# Side-chain changes in a nanobody against a DUF2283 protein

The target was a bacterial DUF2283 domain-containing protein.

Target sequence: MKVVYDAEVDVLRILFSDAAIEESDEDRPGTILDYDVEGNIVGIEILDASKRMPNPRSIEHGMMSRVAYAG

Starting nanobody, numbered sequentially along the chain: QVQLVESGGGLVQAGGSLRLSCAASGRTDSIKRIGWFRQAPGKERDIVAAIFAGGDLAYYADSVKGRFTISRDNAKNTVYLQMNSLKPEDTAVYYCNADVRDAGSNDYTNSWGQGTQVTVSS

Here is the predicted structure of the unmutated complex.
């Protein structure tokens, strides 16, 4: 998974695969979902990103531990 | 490579209309998104409208919704921006932009036109 902010066009991309994009849909204004021919998500694109989030140039990455609950 | 050439800018009275054209050449089959940005003096360059390759999906900035229409003619590899009900705040240099993604890659590159001036007088 790759996260890229393209400052030239103010687009934040979350990229899941390098498959060819067959179709793109707008889920919310400025949020574009890209799909391959099988309907798998290829990427998410946030247009006009600096106006939709506080700091598209900054990414915080984390992973929560999976803990088996003892009931 | 993708080359973009804009035309159709000019001076128009408020309430008037203009149609911008962006002719694309080169590897146009690699274009994921093509559209228009604008930049007024002293302002950041902002998206205006865009059209996506995977269908007829079009995006419009809130400031132009209902007044501007983006369309394309695939036979001519040309994208149009019909600008109606123009306001003085629409005054800017308008740039065509193509977002290019090669097949089998998740790398994107930008192509830009030279810009065309739109001036809307009161």
């Amino acid at each position: 998974m790759k996260v890229v902010y393209d400052a030239e066009v103010d687009v934040l991309r979350i990229l899941f695969s390098d498959a060819a994009i067959e179709e793109s849909d707008e889920d919310r204004p400025g949020t574009i979902l890209d799909y391959d021919v099988e309907g798998n998500i290829v990427g998410i694109e946030i247009l006009d990103a600096s106006k939709r989030m506080p700091n598209p140039r900054s990414i915080e990455h984390g992973m929560m531990s999976r803990v088996a609950y003892a009931g | 490579q993708v080359q973009l050439v804009e035309s159709g800018g000019g001076l128009v009275q408020a309430g008037g209309s203009l149609r911008l054209s962006c002719a694309a050449s080169g590897r146009t089959d690699s274009i994921k998104r093509i559209g228009w940005f604008r930049q007024a003096p002293g302002k950041e360059r902002d998206i205006v409208a865009a059209i996506f390759a995977g269908g007829d999906l079009a995006y419009y900035a809130d400031s132009v919704k209902g007044r501007f229409t983006i369309s394309r003619d695939n036979a001519k590899n040309t994208v149009y921006l019909q600008m109606n009900s123009l306001k003085p705040e629409d005054t800017a240099v308008y740039y065509c932009n193509a977002d290019v993604r090669d097949a089998g890659s998740n790398d994107y590159t930008n192509s830009w036109g030279q810009g065309t001036q739109v001036t809307v007088s009161s």

Every structure and effect reported here rests on a computed prediction, not a measurement.

## The CDR1 and CDR3 loops

The first round changed the binder's Arg33 to Leu, in CDR1, and predicted binding went down sharply. Arg33 had sat close to the target's Arg13, a pairing of positive charges that looked unfavorable. Leucine removed that pairing and lay against the target's hydrophobic Ile32 and Leu47.

However, the whole nanobody shifted. It picked up some contacts elsewhere, but its Lys32 left the target's Ile21 and its Phe52 left the target's Leu47. Arg33 may therefore have helped set the binding orientation. The starting design remained the parent, the best design so far and the one on which the next change was made.

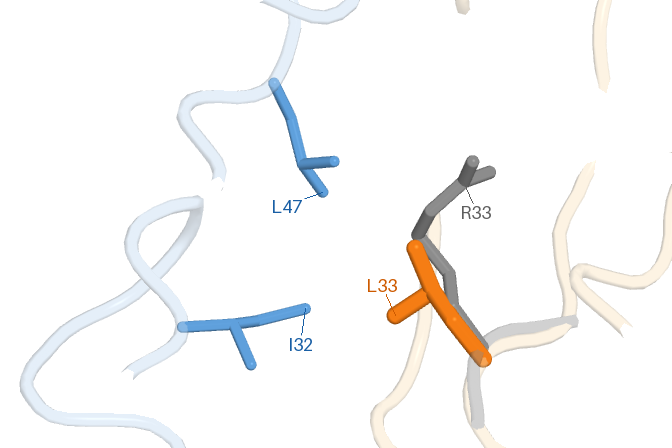
Arg33 to Leu, with the old binder overlaid on the new pose, the old side chain in gray, the new one in orange and the target's Ile32 and Leu47 in blue. The close-ups each come from a single predicted structure, whose polar contacts are dashed; the text counts only contacts that most of the models share.

With the parent as the baseline, Arg101 to Asp in CDR3 lowered predicted affinity. The arginine had hydrogen-bonded to the backbone of the target's Ser17 and Ala19 and rested against Asp18 and Ile21 in the same loop. Aspartate made no lasting contact with the target. It is much shorter, cannot donate hydrogen bonds to backbone carbonyls and shares the charge of the target's Asp18, any of which could have contributed. Arg101 was kept.

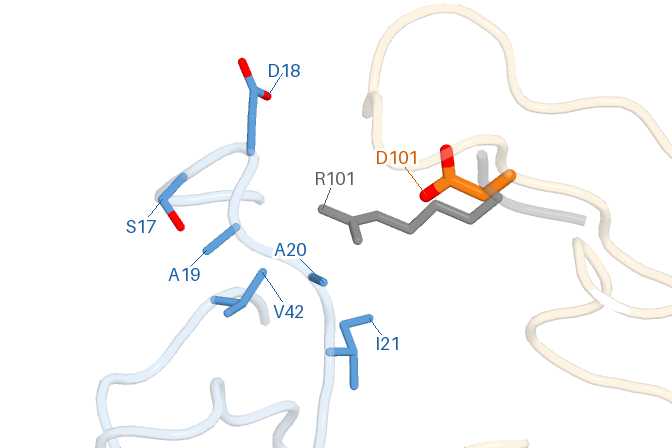
Arg101 to Asp, beside the target's Ser17 to Ile21 stretch and Val42.

Tyr108 to Arg, also in CDR3, was flagged in the prediction as an affinity loss. The tyrosine had lain against the target's Arg13 and Leu15. Arginine formed a salt bridge with the target's Glu45, but it gave up Leu15 and brought a positive charge up against Arg13. The binder's Arg101 also lost its backbone hydrogen bonds and its contact with the target's Ile21. The new salt bridge apparently could not pay for these disturbances, and the change was dropped.

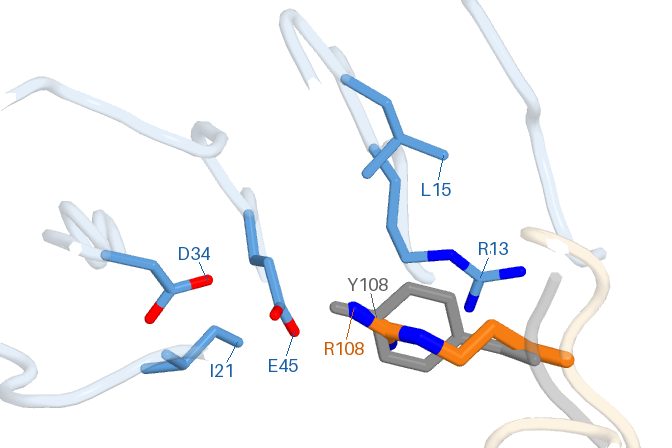
Tyr108 to Arg, with the target's Arg13, Leu15, Ile21, Asp34 and Glu45.

## Along the target's Asp18 to Ser24 stretch

The Gly54 to Asn variant, altered in CDR2, was set against the parent, and its modelled binding was about the same. Glycine had only grazed the target's Glu22, Glu23 and Ser24, whereas asparagine made a hydrogen bond to the backbone of the target's Ile21. A polar group gives up bonds to water when it bonds to a partner, which may be why the added contact brought no clear benefit. The parent kept Gly54.

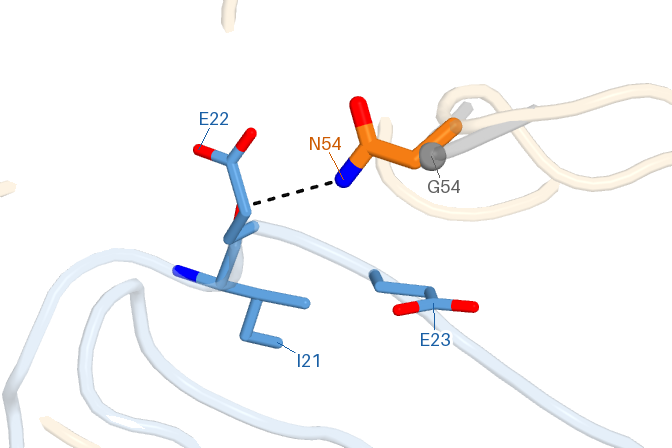
Gly54 to Asn, near the target's Ile21, Glu22 and Glu23.

Checked in silico, Asn106 to Val in CDR3 looked like a wash. Asn106 had touched the target's Leu15 and Asp18, and its backbone had hydrogen-bonded to the target's Lys2. Valine retained only the Asp18 contact, and the binder's Tyr108 came away from Leu15. The lost contacts seemed to matter little, which suggests that losing Leu15 was not by itself the problem with Tyr108 to Arg. Valine was not adopted.

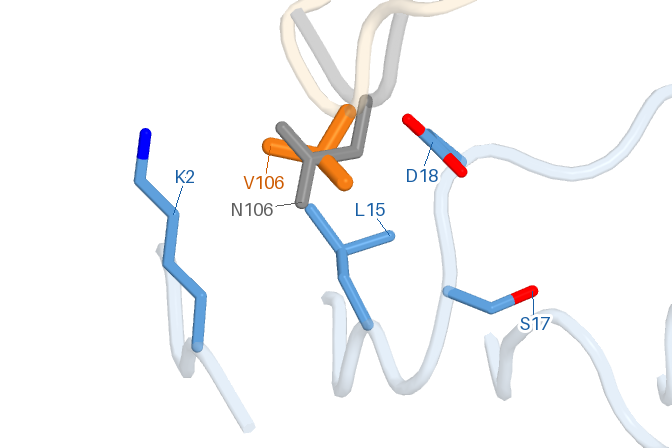
Asn106 to Val, with the target's Lys2, Leu15, Ser17 and Asp18.

Gly55 to Asn, in CDR2, was predicted to improve binding. Glycine had made no consistent contact with the target. Asparagine settled against the target's Glu23 and hydrogen-bonded to the backbone of the adjacent Ser24, while the binder's Phe52 also gained a contact with that serine.

An amide can both donate and accept hydrogen bonds, which suits the available backbone groups of a strand. That bond, together with the extra packing around it, plausibly explained the gain. The design carrying Asn55 became the parent.

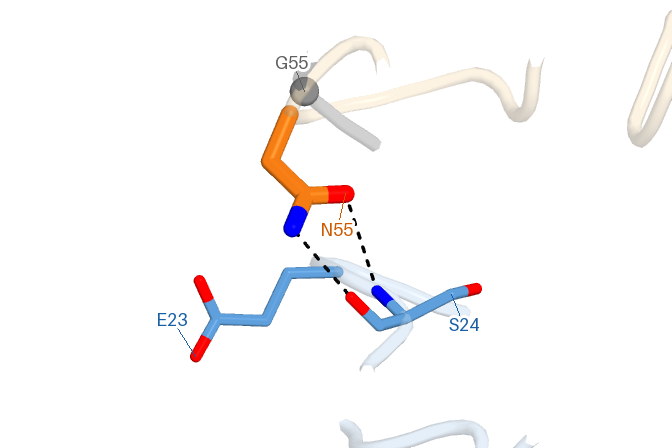
Gly55 to Asn, beside the target's Glu23 and Ser24.

## The target's charged side chains

With Lys32 to His in CDR1, predicted binding went up. Lysine had formed salt bridges with the target's Asp34 and Glu45, hydrogen-bonded to its Ser24 and lain against its Ile21 and Asp34. Histidine kept the Ile21 contact and made a hydrogen bond to Glu45, but the salt bridges were gone, as were some CDR3 contacts with the target's Asp18 and Lys2.

The contacts alone did not explain the improvement. One possibility is that a mostly neutral ring cost less to remove from water than a charged lysine. His32 joined Asn55 in the new parent.

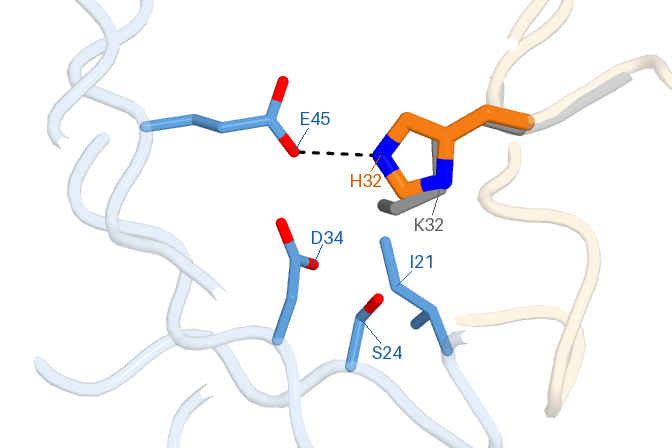
Lys32 to His, among the target's Ile21, Ser24, Asp34 and Glu45.

Relative to this parent, Asp99 to Asn in CDR3 kept computed affinity at baseline. Aspartate had formed a salt bridge with the target's Arg13 while sitting near the target's acidic Asp6 and Glu45. The neutral amide escaped those like charges and held Arg13 through a hydrogen bond instead. Less attraction and less repulsion may have roughly cancelled, and Asp99 stayed.

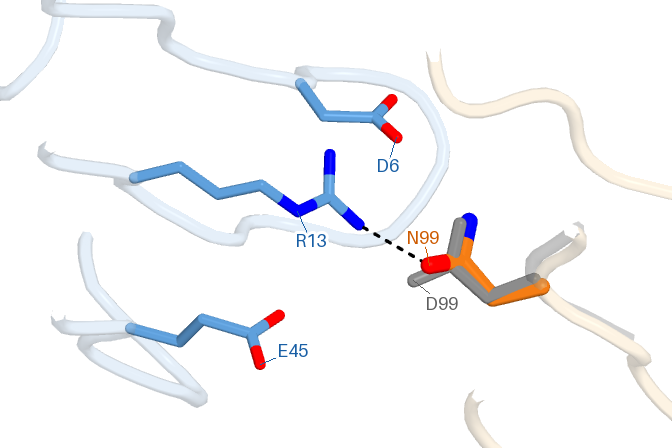
Asp99 to Asn, with the target's Asp6, Arg13 and Glu45.

The prediction flagged Asn110 to Asp, further along CDR3, as making little difference to affinity. Asparagine had hydrogen-bonded to the target's Asp6 and leaned on its Glu8. Aspartate lost that bond, placed a negative charge near both acids and touched the target's Val9. The contacts did not explain why this carried no clear penalty, although water may have screened the charges. The change was not carried forward.

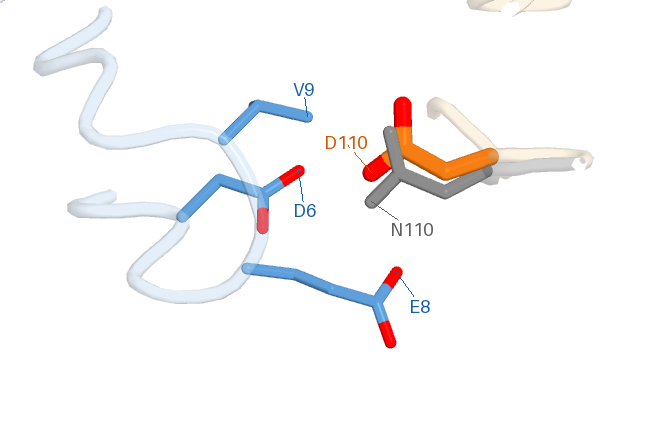
Asn110 to Asp, near the target's Asp6, Glu8 and Val9.

When the Asp107 to Glu variant was compared with the parent, its predicted binding was indistinguishable. Both acids formed a salt bridge from CDR3 to the target's Lys2, and no other contact changed. Lysine is long and flexible, so it could probably accommodate a partner one carbon longer. The parent retained Asp107.

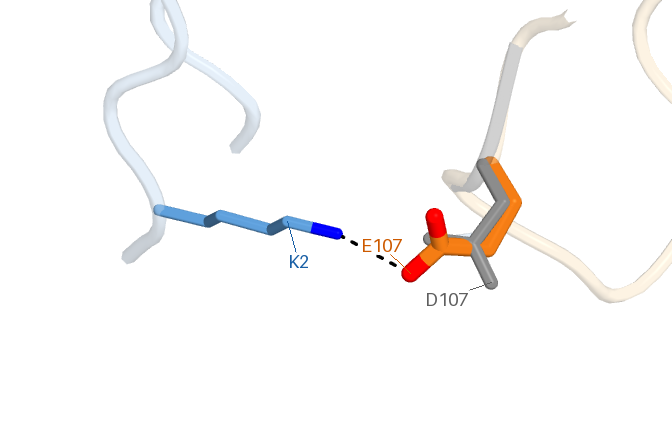
Asp107 to Glu, with the target's Lys2.

## Around the target's Ile32 and Leu47

Arg33 to Ile was checked in silico and looked like a downgrade. The change removed the like-charge pairing between CDR1 and the target's Arg13, but isoleucine made only glancing contact with that residue and the target's Glu45.

Both hydrophobic replacements at this position had now relieved the apparent repulsion, and both had fared worse. Arginine's length or polar tip presumably supplied something that its direct contacts did not reveal, and it stayed in place.

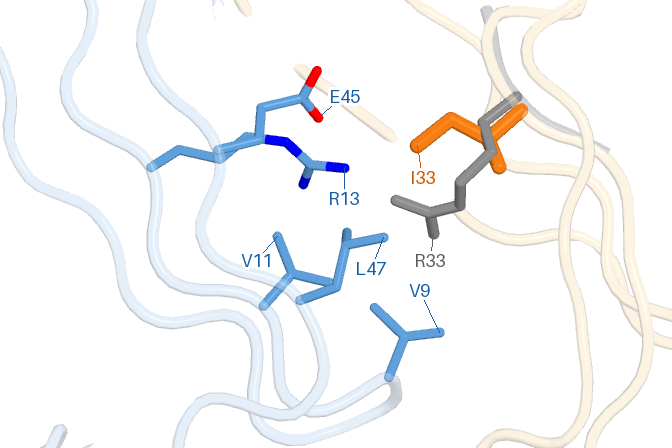
Arg33 to Ile, with the target's Val9, Val11, Arg13, Glu45 and Leu47.

Phe52 to Ile, in CDR2, was predicted to weaken binding. The phenyl ring had spanned the target's Ser24, Ile32 and Leu47, while isoleucine reached only Ile32. The binder's His32, Asn55 and Leu57 also lost their packing against the target's Ile21, Glu23 and Ser24, respectively, and new contacts elsewhere evidently did not compensate. A broad, flat ring seemed to fit this patch better than a smaller branched side chain, although both are hydrophobic. Phe52 was kept.

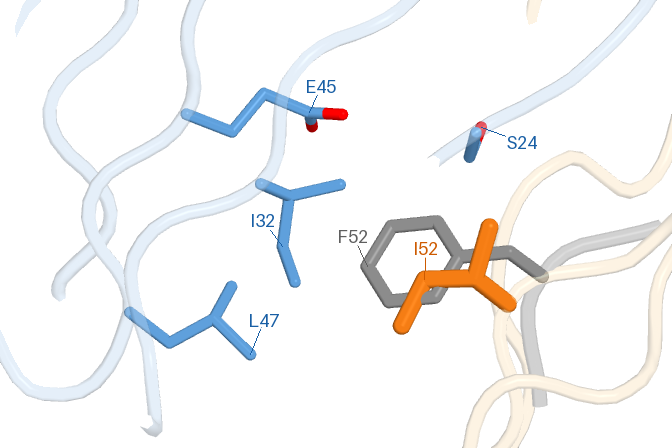
Phe52 to Ile, with the target's Ser24, Ile32, Glu45 and Leu47.

## The target's loops

With Arg101 to Lys in CDR3, modelled binding stayed put. Arginine had hydrogen-bonded to the backbone of the target's Ser17 and Ala19. Lysine bonded to the backbone of Asp18 and Ala19 in that loop and preserved the contact with the target's Ile21.

Read alongside the aspartate round, this suggested that the position needed a long, positively charged hydrogen-bond donor, with some freedom in which backbone groups it reached. The parent was unchanged.

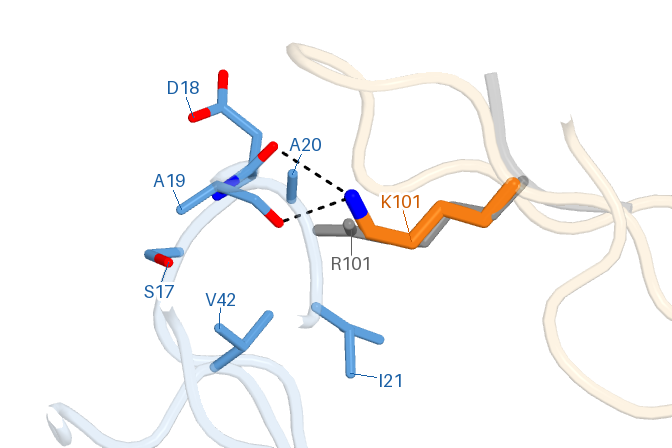
Arg101 to Lys, beside the target's Ser17 to Ile21 stretch and Val42.

Against the same parent, Asn110 to Val left predicted affinity at baseline. Valine could not make asparagine's hydrogen bond to the target's Asp6, but it stayed against the target's Glu8 and added a contact with the neighboring Val9. Either the bond was worth little or the new hydrophobic contact made up for it. Asn110 was retained.

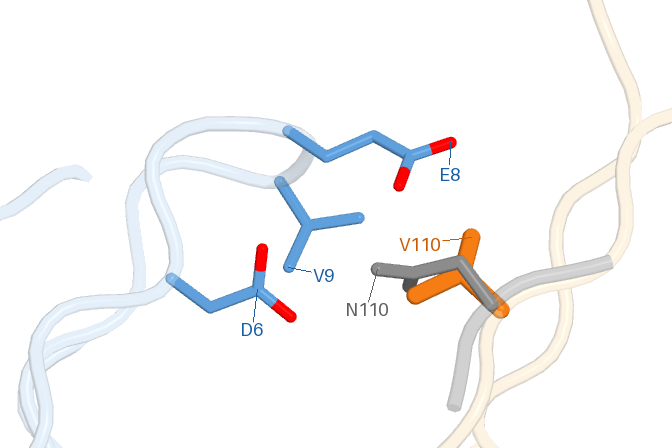
Asn110 to Val, near the target's Asp6, Glu8 and Val9.

Asn110 to Ile was flagged as roughly neutral for computed affinity. Like valine, isoleucine gave up the bond to the target's Asp6 and rested on its Glu8 and Val9, so the extra carbon found no further partner. With amide, acidic and hydrophobic side chains all performing alike, this CDR3 position appeared tolerant. The parent again kept its asparagine.

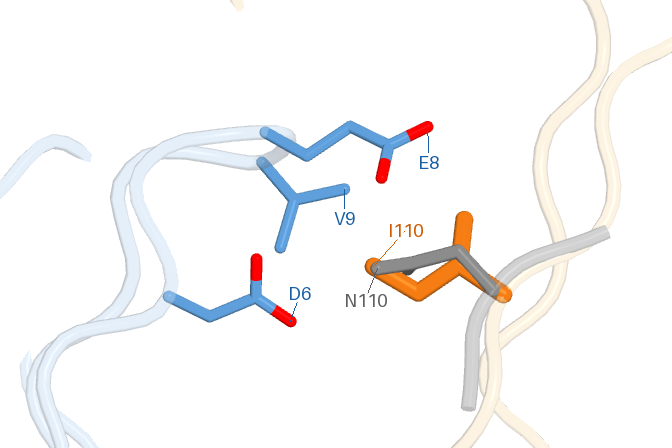
Asn110 to Ile, near the target's Asp6, Glu8 and Val9.

Gly54 to Asn was tried again, now in a parent carrying His32 and Asn55, and its predicted binding could not be told apart from that parent's. Glycine had only brushed the target's Glu22. Asparagine packed against that residue and again hydrogen-bonded to the backbone of the target's Ile21, while the binder's Phe52 lost contact with the target's Leu47. In both backgrounds the new bond seemed to offer little net value, and Gly54 stayed.

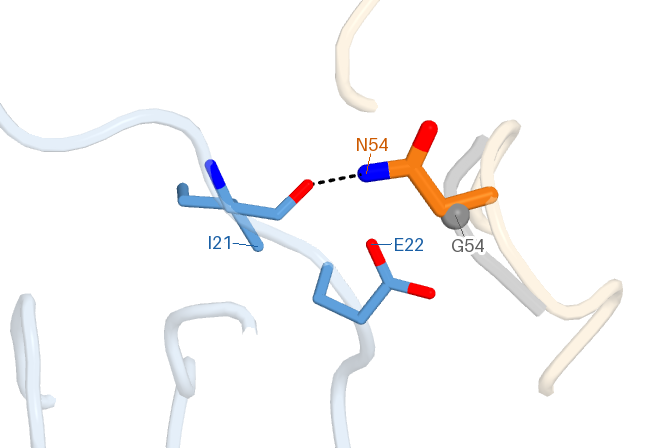
Gly54 to Asn, beside the target's Ile21 and Glu22.

## The whole interface

The best design carried Lys32 to His and Gly55 to Asn. Its predicted binding was far better than that of the starting nanobody, and its interface was modelled with confidence.

Final sequence: QVQLVESGGGLVQAGGSLRLSCAASGRTDSIHRIGWFRQAPGKERDIVAAIFAGNDLAYYADSVKGRFTISRDNAKNTVYLQMNSLKPEDTAVYYCNADVRDAGSNDYTNSWGQGTQVTVSS

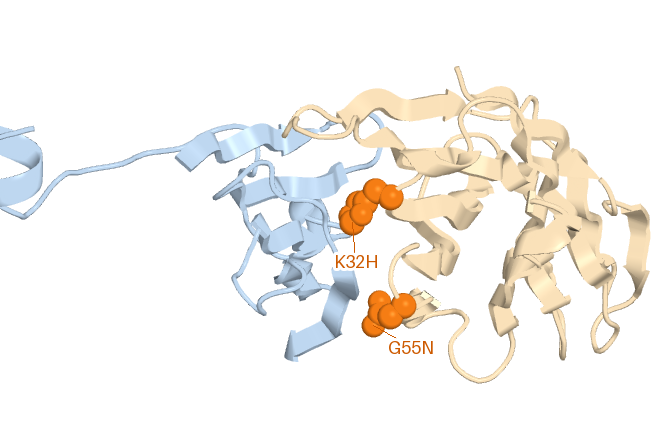
The final complex, with the target in pale blue, the binder in pale orange and the changed side chains, His32 and Asn55, as orange spheres.

In CDR2, the predictions favored an aromatic ring at binder position 52, covering the target's Ile32 and Leu47, and an asparagine at 55 to reach the backbone of the target's Ser24. In CDR1, they preferred histidine to lysine at 32, beside the target's Ile21 and Glu45, and arginine at 33 despite the nearby positive charge. In CDR3, they favored a long, positive donor at 101 for the target's Ser17 to Ala19 backbone, and tyrosine over arginine at 108, against the target's Arg13.

The binder's Leu57 and Tyr59 and its framework residues Phe37, Asp46, Ile47 and Trp112 also met the target, but they were never varied, so their preferences remained unknown. Binder positions 54, 99, 106, 107 and 110 accepted the replacements tried without a clear predicted gain or loss.

The predictions argued against branched hydrophobic residues at binder position 33, a smaller aliphatic side chain at 52, a short acid at 101 and an arginine at 108. Each of these changes also disturbed contacts made by other binder residues, so a new salt bridge or a relieved repulsion was best judged together with its effect on the rest of the interface.